Side-chain replacements in a nanobody against a caniform V-set protein

The target, an immunoglobulin V-set domain-containing protein from Caniformia: MGLFLLLSLLLLPSRLQAGRSAECDLNNYGIKQPDRLSAPQGGSIRIPFSFYHGWQLAKDPRVSVALRQTHFHGEIIYNSTQPFIHNDYKNRIAFELSLGQRSGSLQISNLQEKDGNMYFCRIQVETLRCGRKVWQDINGTKLTITPADPSKTQRRSMRTSGLKDNKQSPGWSPSW

The starting nanobody (VHH): EVQLVESGGGLVQAGGSLRLSCVASGIDLSNDDVAWYRQPPGNERDWVATIYHGDTLYADSVKGRFTVSRDNAKNTLYLQMNSLEPEDTATYYCWDDNYEIWGQGTLVTVSS

Computed backbone of the complex, before any changes:
Amino acid sequence: MGLFLLLSLLLLPSRLQAGRSAECDLNNYGIKQPDRLSAPQGGSIRIPFSFYHGWQLAKDPRVSVALRQTHFHGEIIYNSTQPFIHNDYKNRIAFELSLGQRSGSLQISNLQEKDGNMYFCRIQVETLRCGRKVWQDINGTKLTITPADPSKTQRRSMRTSGLKDNKQSPGWSPSW
Amino acid sequence: EVQLVESGGGLVQAGGSLRLSCVASGIDLSNDDVAWYRQPPGNERDWVATIYHGDTLYADSVKGRFTVSRDNAKNTLYLQMNSLEPEDTATYYCWDDNYEIWGQGTLVTVSS
Repeated sequence: MGLFLLLSLLLLPSRLQAGRSAECDLNNYGIKQPDRLSAPQGGSIRIPFSFYHGWQLAKDPRVSVALRQTHFHGEIIYNSTQPFIHNDYKNRIAFELSLGQRSGSLQISNLQEKDGNMYFCRIQVETLRCGRKVWQDINGTKLTITPADPSKTQRRSMRTSGLKDNKQSPGWSPSW
Repeated sequence: EVQLVESGGGLVQAGGSLRLSCVASGIDLSNDDVAWYRQPPGNERDWVATIYHGDTLYADSVKGRFTVSRDNAKNTLYLQMNSLEPEDTATYYCWDDNYEIWGQGTLVTVSS
């Protein structure tokens, strides 16, 4: 454990990489959303997400949840911390997030035909040692809005309570 | 103090090439998601290219002509722009997505 180990510990890493640790070099983090969802006009949809990482979070993680539309760098239509919501989505976006369970969802309610788009959930947190980190799924979720059909509201009594295939709620599991 | 400083802009003829640089100080770009944006005269700022988790993403208008890269030892983000067209004329901005910080911009003018 002689002089060479002591010299390498003292000279190279601390002088070249102030404040950086091996934990911060981990590239094993990510987030997943479903690739596709559909819901009827006038309804609501939850876009679930799950994420993973190897960092310790800061004591105050200063969590931010946002939603982008159209493409990965598309317009932010909702941000929980600035706060911000695009006029076309006013009063129609909410989120749930559990840092402990590493999952959450973004909900769009009172769906309109023009809400058919690509959507990207974005999460930011402060880590204890590695600065601020961002999760955003590269692929996003394509949301398809199906027509509302007022004649179908009477069919609930024939189907009893249960999950409807054409009105998907999140029961989705990430595939990593 | 956190800063992003772009350089390498200038006047170039159509079909030419330029390489833009963005030097960061006060932050370490190697662990961040980083991007280039551009703002054509009189227009809104448009996304150009991104490095995210080691992957590169490009706007359709620049695919095949522009290459984004990073030199972690120099804490510098690059944009190699080839086959330039007059429509590429814009002020180009560096963006750190993790801290949501803009650079000051570098002007590229492509003459026909």

The site comprised a helical stretch at C24 and D25, loop residues including N27, Y29, H71, F72, H73 and I138, and strands carrying R68, R122, Q124 and R132 to Q136. Both chains are numbered sequentially, without an antibody scheme. All structures and binding effects described here were computed, not measured.

At the outset, the binder's Y37, W47 and T50 hydrogen-bonded to target H73, while its Y52 and L57 lay against F72 and I138. In CDR3, D97 formed salt bridges with target R68 and R122, and E100 with R122. This design was the current lead when testing began.

L57V+N98H+Y99W came out far behind in the prediction. Binder L57 in CDR2 had rested on target F72 and I138, while N98 and Y99 in CDR3 had hydrogen-bonded to the R132 backbone. The variant could not be placed reliably, so its contacts were unknown and no single replacement could be blamed.

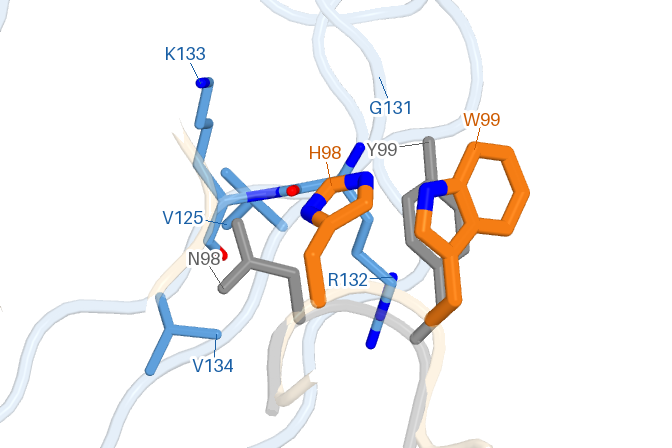
N98H and Y99W near target R132, K133 and V134, with the variant laid onto the earlier pose; old side chains are gray, new ones orange and target residues blue. The close-ups each come from a single predicted structure, whose polar contacts are dashed; the text goes by what most predictions agree on, which may be fewer bonds.

D33S was predicted to improve binding. This CDR1 position only grazed target V134, as either aspartate or serine. Elsewhere, binder N31 gained a backbone hydrogen bond to target Y29, and Y52 settled against Q136. Removing a charge beside a hydrophobic residue may have helped its neighbours seat themselves. The variant became the current lead.

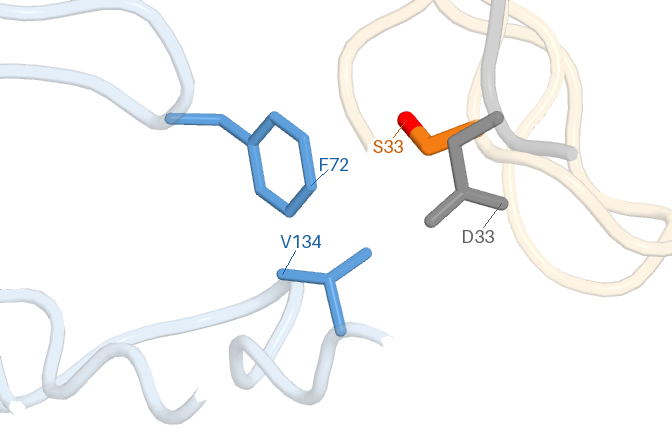
D33S with target F72 and V134.

With E100P, predicted affinity was much lower. The salt bridge to target R122 disappeared, proline made no lasting contact, and the binder shifted, losing the hydrogen bonds from N98 and Y99 to the R132 backbone. Proline restricts the main chain and lacks an amide hydrogen, so it may have distorted CDR3.

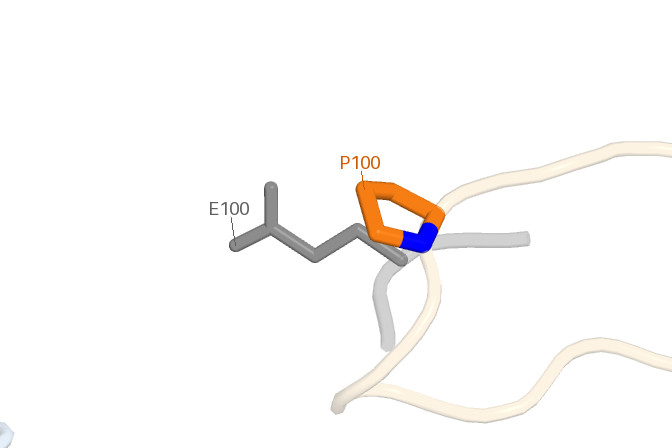
E100P, with the old binder laid onto the new pose and no target residue near enough to draw.

The modelled interface deteriorated sharply with D32W+Y52R+N98G. Binder D32 had only brushed target K133, but Y52 had leaned on F72 and Q136 and bonded to the Q136 backbone, and N98 had engaged R132 and V134. No dependable pose emerged. Losing an aromatic ring and an amide together plausibly removed too much support.

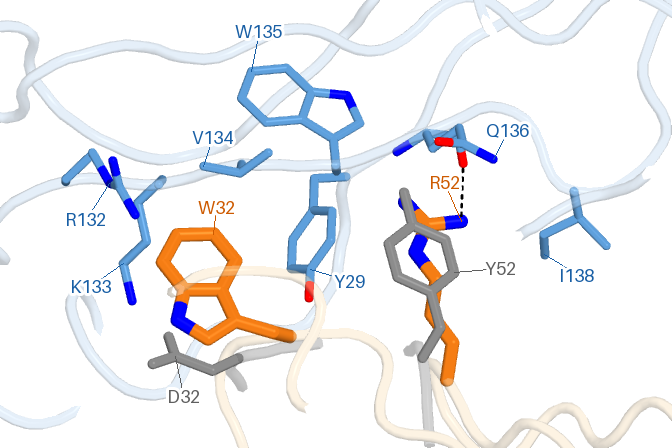
Y52R and D32W with target Y29, R132 to Q136, and I138.

D55N left predicted affinity essentially unchanged. Both side chains at this CDR2 position lay against target I138, suggesting that the contact did not need a charge. Binder L57 lost touch with I138 and N31 lost its bond to Y29, without evident net cost. The current lead kept D55.

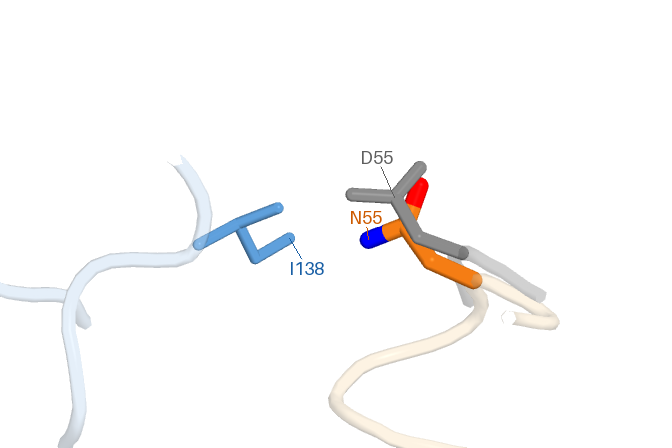
D55N beside target I138.

N98D was predicted to impair binding severely. Aspartate touched target K133 and V134 and bonded to the V134 backbone, but the hydrogen bond to the R132 backbone was gone. Asparagine can donate a hydrogen to a backbone carbonyl and aspartate ordinarily cannot, which may have mattered. A new salt bridge from binder D32 to target K133 did not compensate.

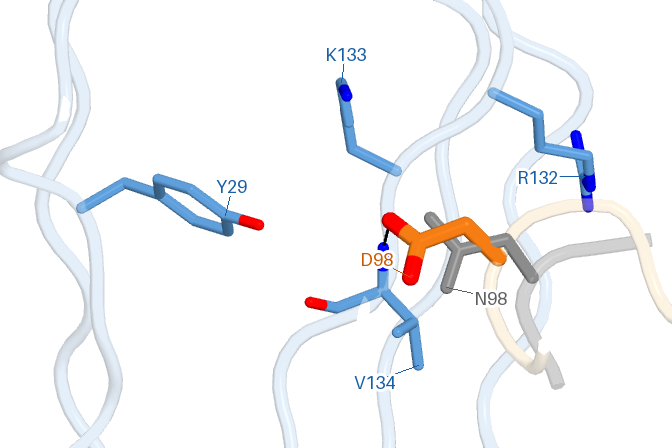
N98D with target Y29, R132, K133 and V134.

N98Y also fell far behind in the prediction. No credible binding arrangement was found. The large ring probably could not fit where the compact asparagine had met the target's R132 backbone and V134.

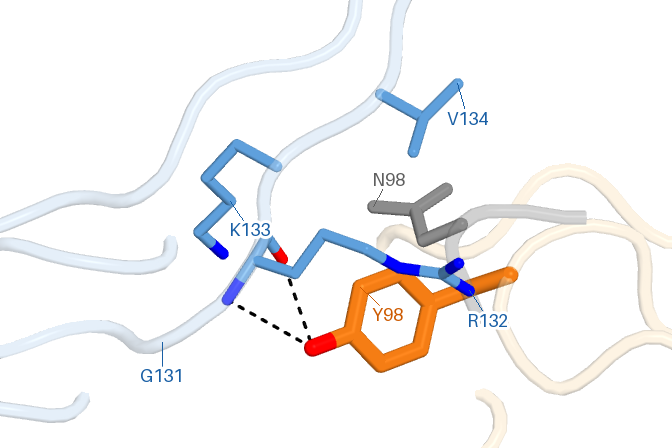
N98Y with target G131 to V134.

For S30R+H53R+E100A, predicted affinity was much higher. In CDR1, S30 had made no lasting contact, whereas R30 lay against target D25 and formed a salt bridge with it. In CDR2, H53 had touched and hydrogen-bonded to target Y29. R53 kept the packing and bonded to the N27 side chain and the backbones of N27 and Y29. Arginine's reach and hydrogen-bond donors seem suited to this acidic and polar edge.

A100 gave up the salt bridge to target R122, so that bridge was dispensable in this combination, consistent with a backbone problem in E100P. Nearby, binder S33 gained a bond to target H73, Y37 switched to the H73 backbone, and W47 moved its packing to H71. The individual contributions were not separated, and all three replacements joined D33S in the current lead.

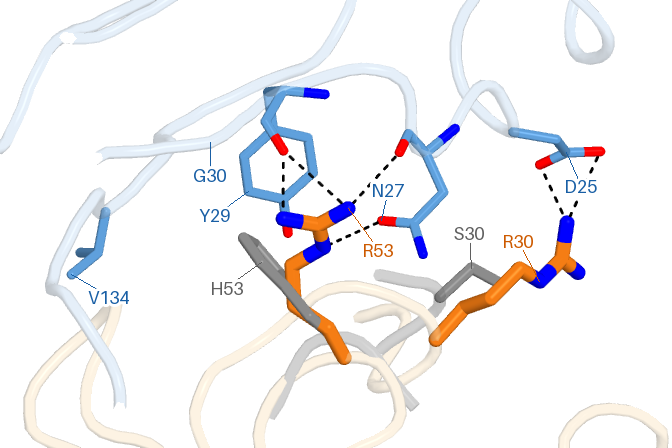
H53R and S30R with target D25, N27, Y29, G30 and V134.

W95L lowered predicted affinity. The CDR3 tryptophan had stacked against target H73, which leucine scarcely reached. The salt bridge from binder R30 to target D25 and the bonds from Y52 and N98 to the target backbone also went, suggesting that the broad ring helped position the whole binder.

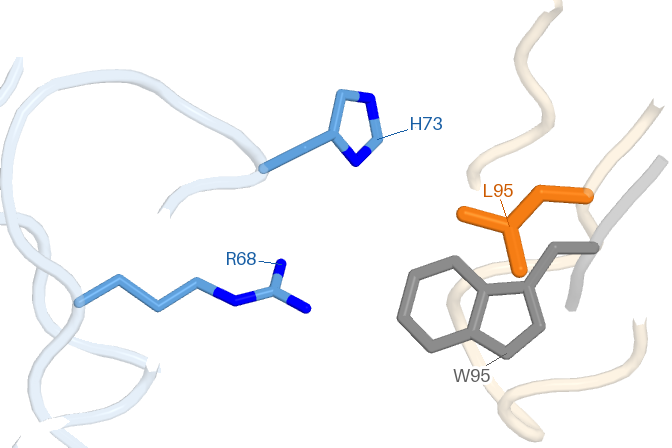
W95L with target R68 and H73.

R53G+D55H+N98D came out well behind in the prediction. Glycine gave up the arginine's hold on target N27 and Y29, while histidine still met I138. D98 kept the bond from its own backbone to target R132 but lost the one to the R132 backbone, along with the V134 contact. Positions 53 and 98 were the likelier sources of the large drop.

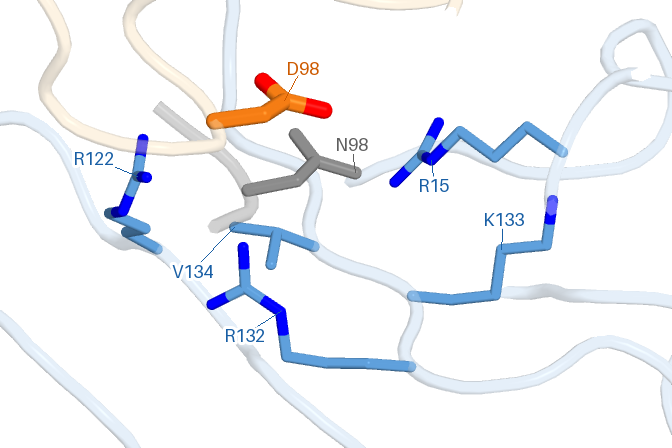
N98D with target R15, R122 and R132 to V134.

Y52D+N98L+Y99F was predicted to weaken binding greatly. D52 still touched target F72 but lacked the tyrosine's bond to the V134 backbone. L98 retained only the V134 packing, and F99, without a hydroxyl, no longer held R132 at all. Together they stripped away hydrogen bonds along the target strand, a likely cause of the decline.

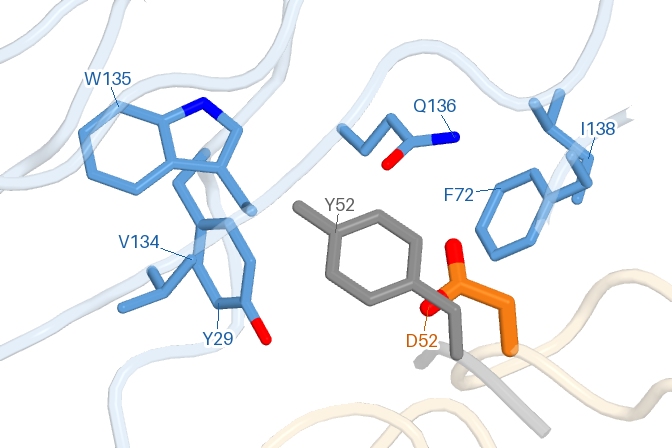
Y52D with target Y29, F72, V134 to Q136, and I138.

With D55L+L57H+D97I, the modelled interface deteriorated badly, and no trustworthy pose remained. Binder D55 had touched target I138, and L57 both F72 and I138. D97 had paired with R68 and R122 and bonded to H73. Placing isoleucine between those arginines was the most obvious chemical mismatch, although it was not tested alone.

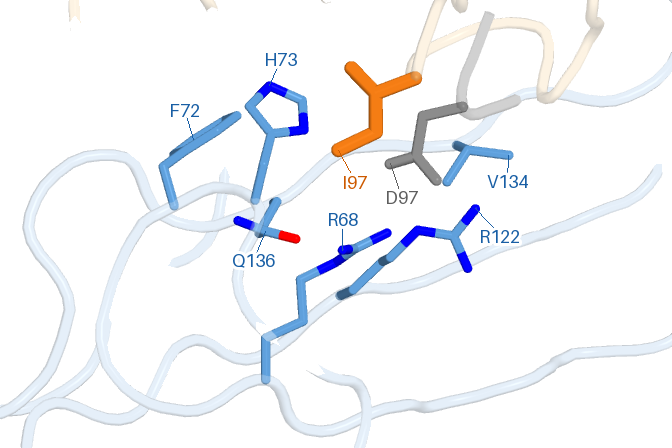
D97I with target R68, F72, H73, R122, V134 and Q136.

Predicted affinity dropped steeply with D55F+W95Q+N98E. F55 still lay against target I138, but Q95 hardly reached H73, and E98 lost the bond to the R132 backbone while keeping the V134 contact. These losses echoed those of W95L and N98D, though their shares here were unknown.

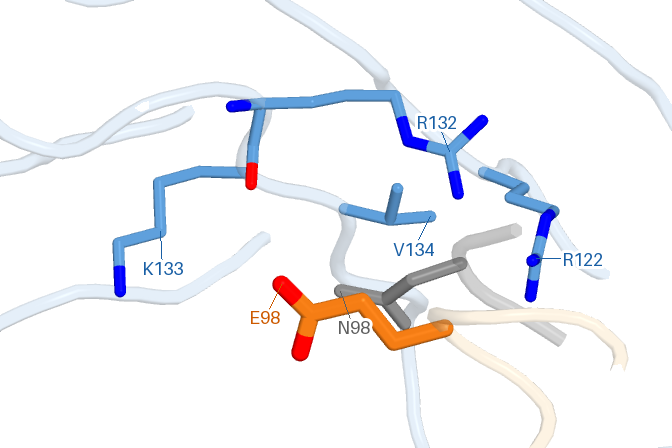
N98E with target R122 and R132 to V134.

N98D, now tried alone in the arginine-bearing current lead, came out behind in the prediction, less heavily than before. It kept its own backbone bond to target R132 and its V134 packing, but again lost the bond to the R132 backbone. Binder Y52, R53 and W95 also lost contacts. Even beside basic target residues, a carboxylate seemed a poor substitute for the amide.

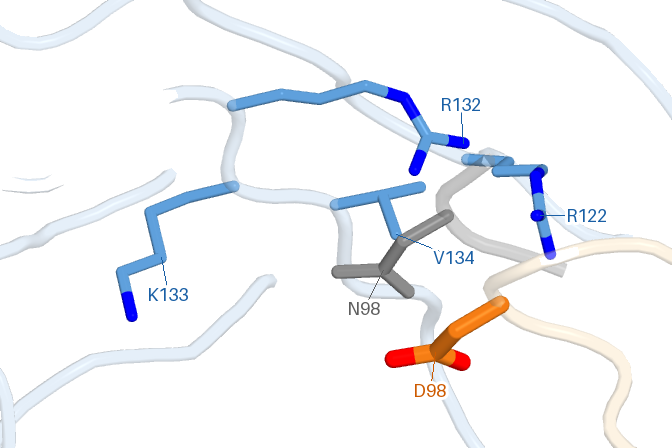
N98D with target R122, R132, K133 and V134.

N98Q was predicted to impair binding. Glutamine preserved the hydrogen bonding to target R132 but no longer rested on V134. Binder Y99 lost its bond to the R132 backbone, Y52 to the V134 backbone, and R53 to the N27 side chain. An amide alone was apparently insufficient, and the extra methylene may have spoiled the spacing.

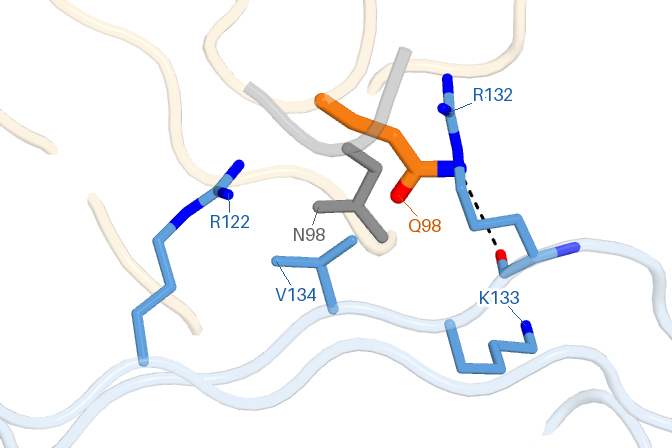
N98Q with target R122 and R132 to V134.

The best design overall carried S30R+D33S+H53R+E100A. It came out far ahead of the start in the prediction, with a confidently modelled interface.

Its sequence: EVQLVESGGGLVQAGGSLRLSCVASGIDLRNDSVAWYRQPPGNERDWVATIYRGDTLYADSVKGRFTVSRDNAKNTLYLQMNSLEPEDTATYYCWDDNYAIWGQGTLVTVSS

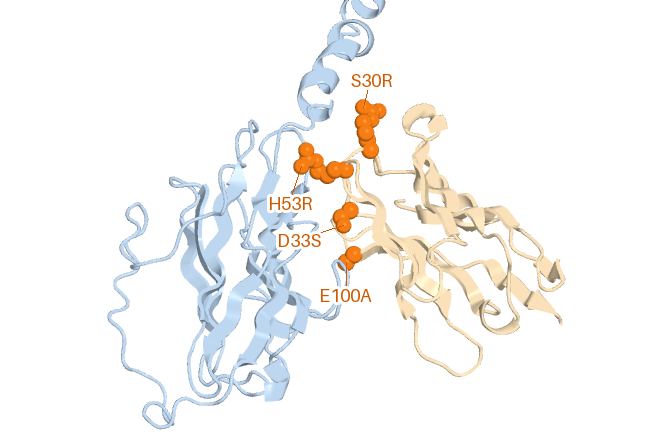
The whole final complex, with the target pale blue, the binder pale orange and side chains that differ from the start as orange spheres.

Against this target, the predictions favor arginines at binder positions 30 and 53, facing target D25, N27 and Y29, though their benefit was seen only together with A100. Around target H73, they favor a small neutral serine at 33 and a broad tryptophan at 95, supported by the unvaried Y37, W47 and T50. Along the target's R132 to V134 strand, the clearest preference is for asparagine at 98, which combines a short reach with a hydrogen-bond donor.

Evidence from combined replacements also supports keeping binder Y52 and L57 against target F72, the acidic D97 between R68 and R122, and Y99 at R132. Position 55 accepts aspartate or asparagine. The predictions argue against proline at 100, a smaller side chain at 95, and acidic, longer or bulkier residues at 98.